# Minibinder designs against the putative pre-16S rRNA nuclease of Campylobacter jejuni

The target was the putative pre-16S rRNA nuclease of Campylobacter jejuni subsp. jejuni serotype O:6.

Target sequence: MRALALDVGLKRIGVALCIDKKIALPLDAVLRKNRNQAANEIKNLLKIHEISLLIVGIPKGGSSEEEMTRRIKHFVSLLEFDKEICFVDESGTSKEALGYGVANTRKKDGKLDSLSAFIMIKDYFAL

Starting binder: QSELERELEFFKRQAEQGVSERELLEAMRRFLREYLRERIGGLSEEEEDRLAEIIAEQYRRAIEEYLRERRQ

All structures and outcomes here were predicted by computation, and none was confirmed by experiment.

## L4I/R39K/Q58Y

L4I/R39K/Q58Y was expected to make little difference, leaving the starting binder as the incumbent. In binder helix 3, Tyr58 reached target Phe118, Lys122 and Leu127 but gave up the glutamine's hydrogen bond to the backbone of target Ala24. In helix 2, Lys39 lost the arginine's salt bridge to target Asp28, while Ile4 in helix 1 added contact with target Ile19. Gains and losses may have cancelled.

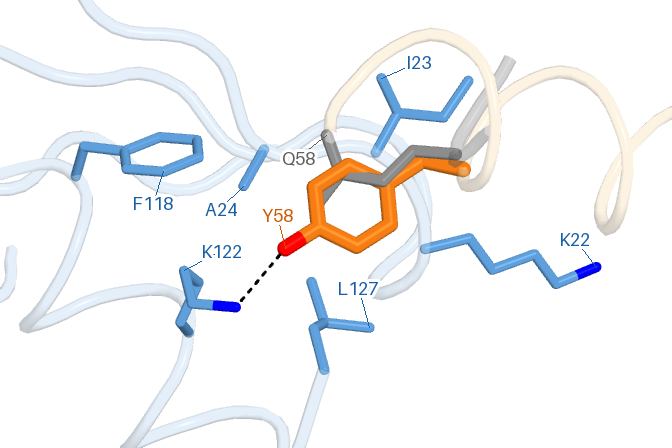
Q58Y, with the old side chain in gray, the new in orange, and target residues including Ala24, Phe118 and Lys122 in blue. Throughout, dashed lines are the polar contacts of just the one model drawn; the discussion ignores those that don't recur across predictions.

## E5Q/R39K/L51M

The E5Q/R39K/L51M mutations were expected to hurt. Binder positions 5 and 39 lost their salt bridges to target Arg2 and Asp28, respectively, and the binder shifted. Its Met51 left target Tyr100 for Pro26, Val102 and Phe118, but this broader nonpolar contact apparently did not make up for the lost charge pairs.

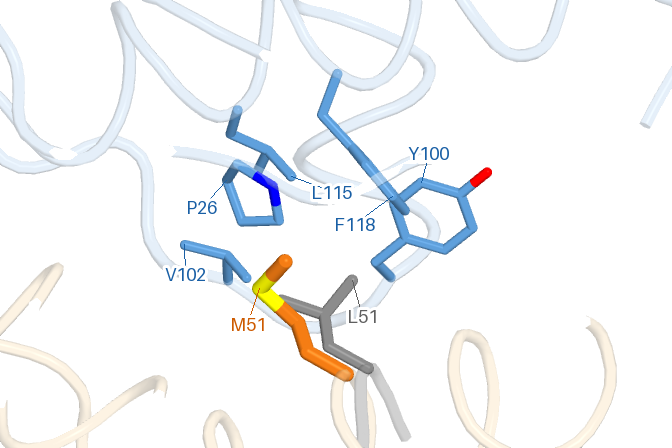
L51M among target Pro26, Tyr100, Val102, Leu115 and Phe118.

## Y35F

Y35F was expected neither to help nor to hurt. Removing the hydroxyl ended this helix 2 residue's hydrogen bond to the backbone of target Pro26. The binder moved, bringing its Leu36 against target Pro26 and its Ile40 against target Leu27, which may have compensated.

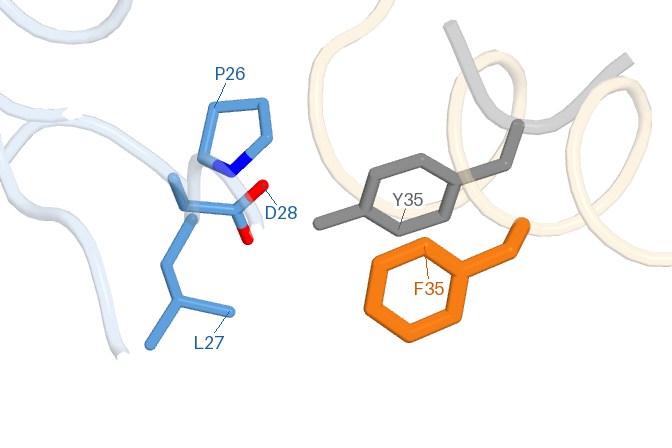
Y35F beside target Pro26, Leu27 and Asp28.

## S2G/I40M/E47Q

Together, S2G/I40M/E47Q were expected to hurt. Uncharged binder Gln47 hydrogen-bonded to the backbone of target Tyr100 but could not keep the glutamate's salt bridge to target Arg106. Binder Met40 held target Pro26 and lost Leu112. Near the binder's N-terminus, Gly2 made no lasting contact and Glu5 lost its bridge to target Arg2. Weaker charge pairing was a plausible cause, though no mutation was isolated.

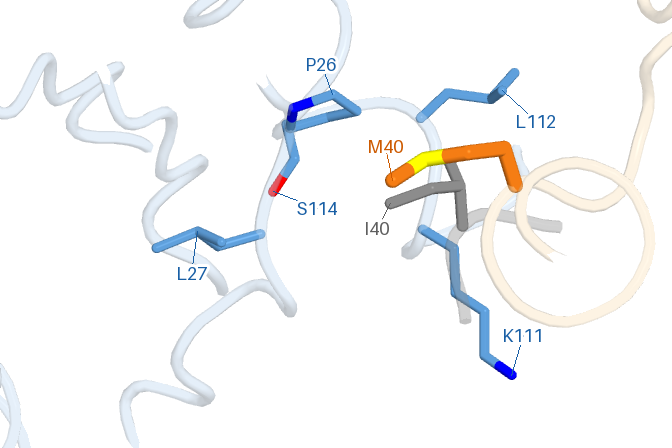
I40M near target Pro26, Leu27 and Leu112.

## G41H/E46N/Q58W

G41H/E46N/Q58W was expected to hurt badly. The binder could not be placed reliably, leaving no new contacts to interpret. In the incumbent, loop residue Gly41 had only grazed target Leu112, Glu46 had no regular partner, and Gln58 had bonded to the backbone of target Ala24. Tryptophan may have fitted poorly there, although a design with tyrosine had been tolerated.

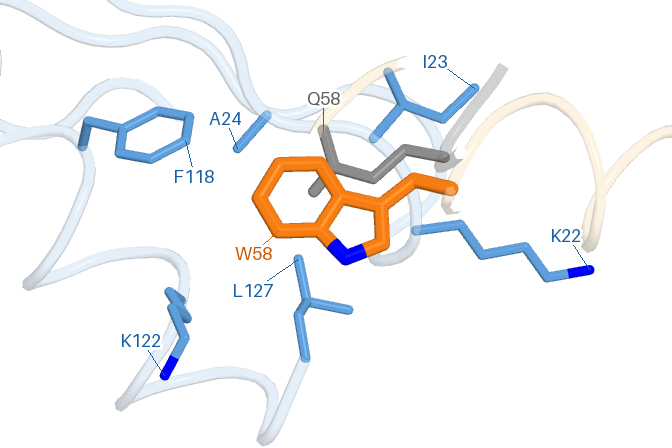
Q58W with target Ile23, Ala24, Phe118 and Lys122.

## L4F/S44D/I54F

The combination L4F/S44D/I54F was expected to hurt. Binder Phe4 added target Leu27, and Asp44 lost the serine's faint contact with target Arg106. Binder Phe54 extended beyond target Tyr100 to Phe118 and Lys122, but its neighbours Leu51 and Ile55 lost target Leu115 and Phe118, respectively. The ring may have gained its contacts at the expense of the rest of helix 3.

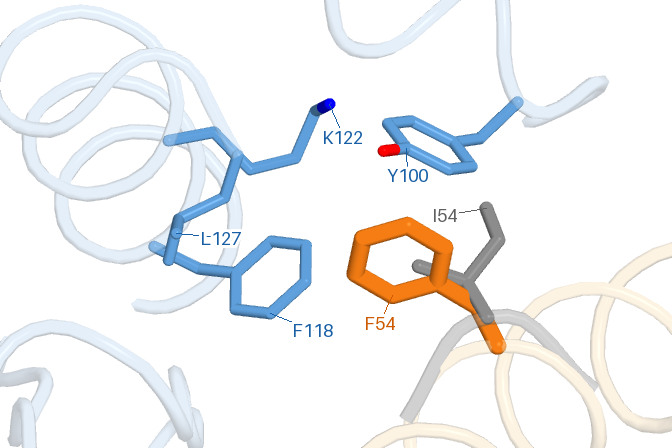
I54F alongside target Tyr100, Phe118 and Lys122.

## E46T

No appreciable effect was expected from E46T. Neither glutamate nor threonine at this helix 3 position engaged the target consistently, which probably explained the tolerance despite some contact changes elsewhere.

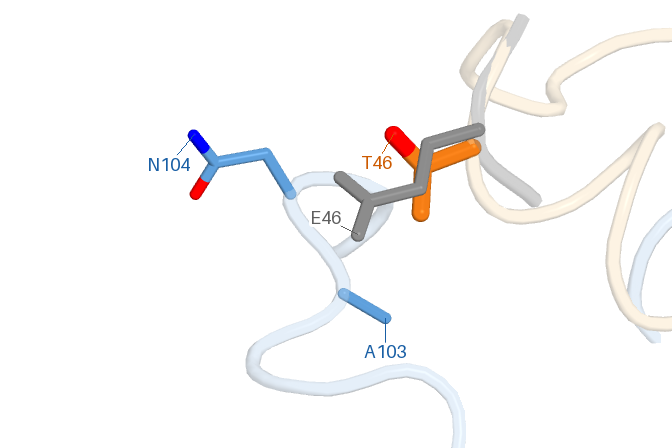
E46T with target Ala103 and Asn104.

## G41P/L51V/Y59F

G41P/L51V/Y59F was expected to help slightly, and this design became the incumbent. In helix 3, the shorter Val51 exchanged target Tyr100 and Leu115 for Phe118, which binder Ile54 now also reached. Binder Phe59 kept the tyrosine's contacts with target Ile23 and Leu25, nonpolar side chains with no use for a hydroxyl. Binder Pro41 merely brushed target Arg12. The small gain could not be assigned to any one mutation.

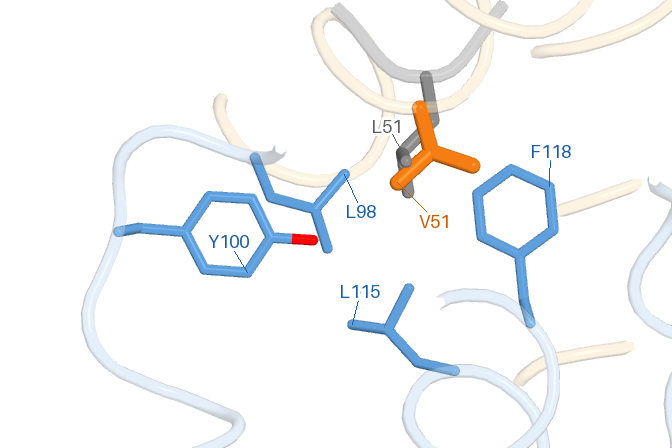
L51V among target Leu98, Tyr100, Leu115 and Phe118.

## I54M/I55F/Q58F

Against the new incumbent, I54M/I55F/Q58F was expected to hurt severely. No dependable bound arrangement emerged. Previously, binder Ile54 and Ile55 had shared target Phe118, Ile55 had also met target Pro26, and Gln58 had bonded to the backbone of target Ala24. The new rings may have crowded this face of helix 3, and a phenylalanine side chain cannot supply that bond.

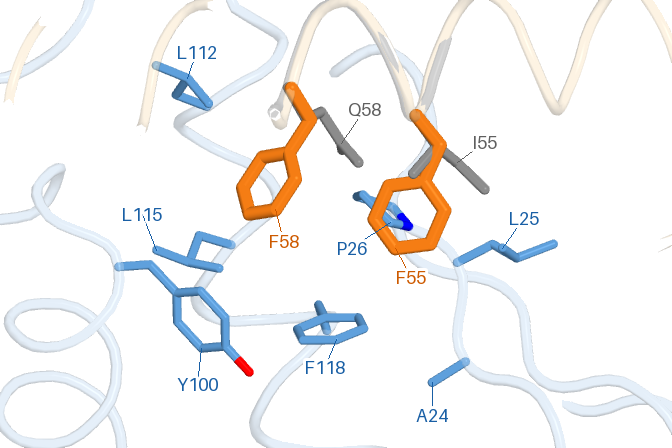
Q58F and I55F, with the old binder laid onto the new pose, near target Ala24, Pro26 and Phe118.

## P41G

Restoring glycine through P41G was expected to help, and the design replaced the incumbent. Position 41 stayed marginal, skimming target Lys111 instead of Arg12, while binder Ile40 gained target Ser114. Glycine's flexibility may have suited the loop after helix 2 better than rigid proline. Only L51V/Y59F now differed from the start, so that pair accounted for the net gain.

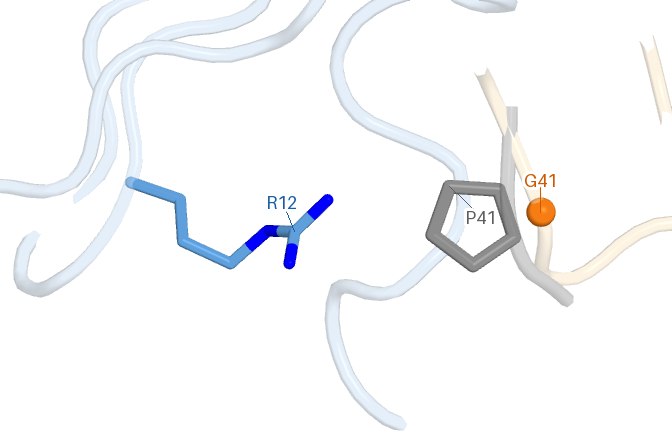
P41G with target Arg12.

## S2E/L8Y/I40L

S2E/L8Y/I40L was expected to hurt greatly. Binder Glu2 only grazed target Ile48, Tyr8 met target Ile23 more fully than leucine had, and Leu40 kept target Pro26 while trading Leu27 and Ser114 for Leu115. These contacts did not explain so large a loss.

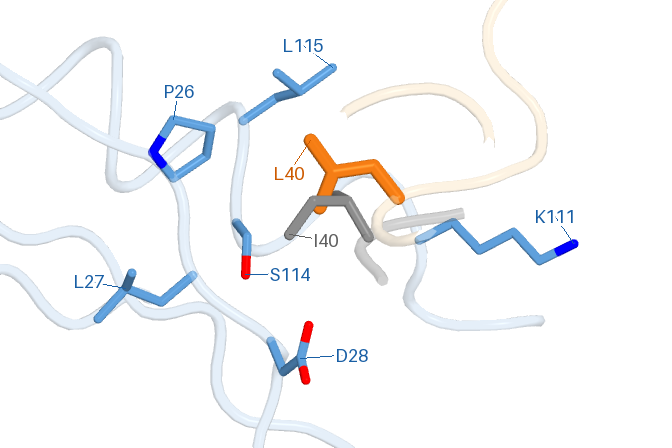
I40L beside target Pro26, Leu27, Ser114 and Leu115.

## R39Y/R50H/F59L

The mutations R39Y/R50H/F59L were expected to hurt substantially. Binder Tyr39 stayed against target Asp28 but had no charge for a salt bridge. Binder His50 lay on target Tyr100 without the arginine's bond to the backbone of target Gly99, and the smaller Leu59 kept target Ile23 but lost Leu25. Losses on both helices 2 and 3 probably added up.

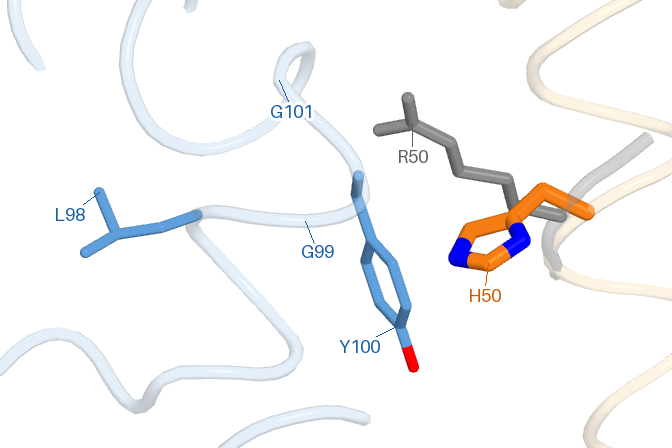
R50H next to target Leu98, Gly99, Tyr100 and Gly101.

## Y35M/L43V/F59I

Introducing Y35M/L43V/F59I was expected to hurt. Binder Met35 touched target Leu25 but lost the bond to target Pro26. Loop residue Val43 kept target Leu112 without Leu115, and binder Ile59 no longer reached target Leu25. The binder shifted and lost its bridge to target Asp28, suggesting that the smaller side chains supported the original seating less well.

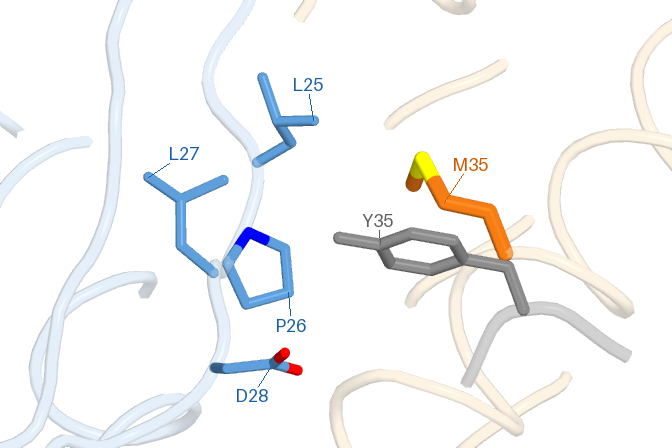
Y35M near target Leu25, Pro26, Leu27 and Asp28.

## S2T/L4I/I54D

S2T/L4I/I54D was expected to hurt, even though binder Asp54 formed a salt bridge to target Lys122 and a hydrogen bond to target Tyr100. Binder Thr2 remained peripheral and Ile4 kept target Leu25, but binder Ile55 and Phe59 lost target Pro26 and Leu25, respectively. The polar bonds may not have repaid that lost packing and the cost of stripping water from a carboxylate.

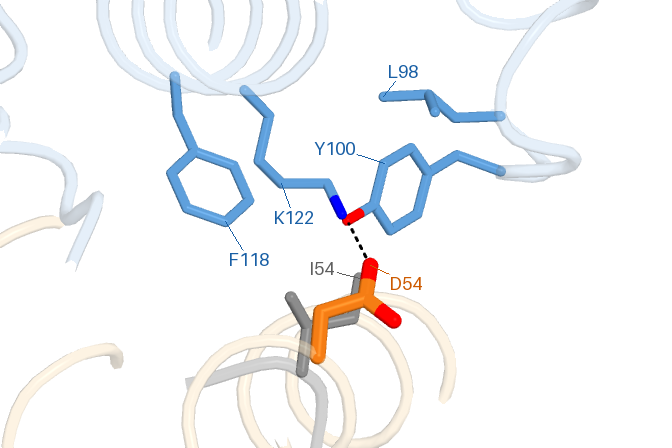
I54D with target Tyr100, Phe118 and Lys122.

## L4G

L4G was expected to be roughly neutral and was not retained. Glycine gave up most of the leucine's contact with target Leu25, while binder Glu5 gained target Leu17. A side chain at this helix 1 position appeared dispensable.

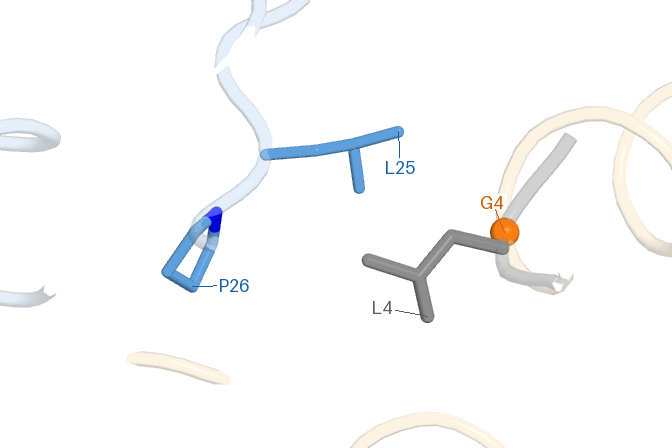
L4G beside target Leu25 and Pro26.

## I40L

On its own, I40L was expected to change little, and the incumbent stood. Leucine kept target Pro26 and Ser114 but released Leu27, and the backbone of binder Gly42 gained a hydrogen bond to target Arg106. Either isomer seemed to fit here.

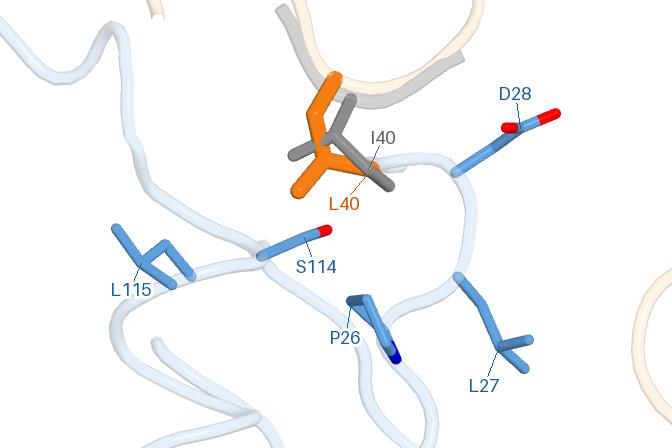
I40L among target Pro26, Leu27, Ser114 and Leu115.

## E38R

Neither help nor harm was expected from E38R. This helix 2 position had no persistent target partner with either charge, probably the reason the reversal was tolerated.

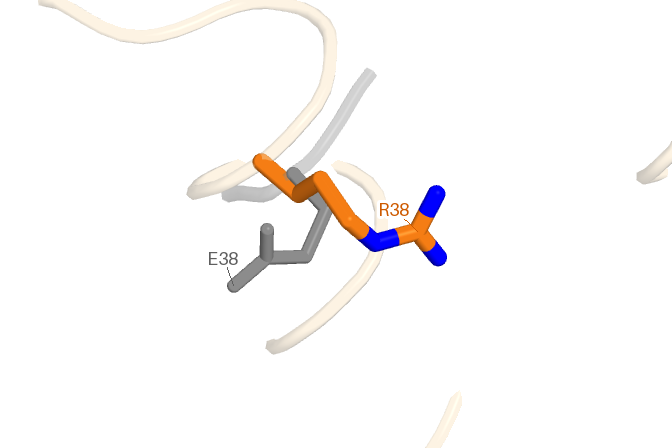
E38R, with no target residue near enough to draw.

## S2E/L4G/I40L

S2E/L4G/I40L was expected to help, making this design the incumbent. Binder Glu2 settled against target Leu17, Leu27 and His49, which serine had only skimmed, while Gly4 largely released target Leu25. Binder Leu40 lay against target Pro26, Ser114 and Leu115, and binder Tyr35 and Leu36 also closed around that proline. Binder Arg39 lost its bridge to target Asp28.

L4G and I40L had each been neutral, so the gain probably required Glu2 or the combination. The contrast with S2E/L8Y/I40L suggested that Tyr8 was harmful, that Gly4 made room for closer seating, or both.

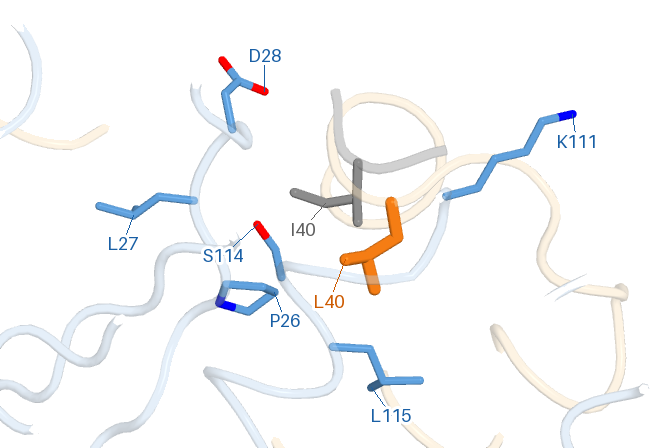
I40L with target Pro26, Lys111, Ser114 and Leu115.

## The final design

The best design carried S2E/L4G/I40L/L51V/Y59F. Together these mutations were expected to help greatly relative to the start, and the interface was predicted with confidence.

Final binder: QEEGERELEFFKRQAEQGVSERELLEAMRRFLREYLRERLGGLSEEEEDRVAEIIAEQFRRAIEEYLRERRQ

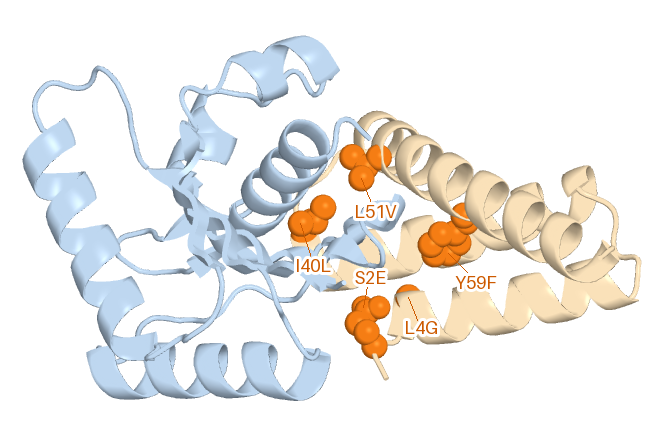
The final complex, with the target in pale blue, the binder in pale orange, and side chains differing from the start as orange spheres.

## What this target wants from a binder

The predictions favored nonpolar cover over target Ile23, Leu25 and Pro26 on a strand, and over target Tyr100, Leu112, Leu115 and Phe118. Binder Tyr35, Leu36 and Leu40 surrounded the proline, Leu8 and Phe59 covered the strand's other nonpolar side chains, and medium-sized aliphatic residues at 43, 51, 54 and 55 met the second group. An aromatic ring at binder position 59 could span target Ile23 and Leu25, whereas leucine and isoleucine did not.

Around this core, the favored design paired binder Glu5, Glu47 and Glu65 with target Arg2, Arg106 and Lys22, respectively. Binder Tyr35, Arg50 and Gln58 likewise bonded to the target backbone at Pro26, Gly99 and Ala24, although the tyrosine's hydroxyl was dispensable. The predictions also preferred glycine over proline at binder position 41, and Glu2 in combination with Gly4 and Leu40. Binder positions 38 and 46 tolerated the changes tried.

The predictions generally disfavored designs with larger rings at binder positions 8, 54, 55 or 58, aspartate at 54, or neutral replacements for Glu5 and Glu47. Those cautions came from grouped mutations, so each position's share remained uncertain. Added contacts often brought no predicted gain in binding when existing packing or polar bonds were lost alongside them.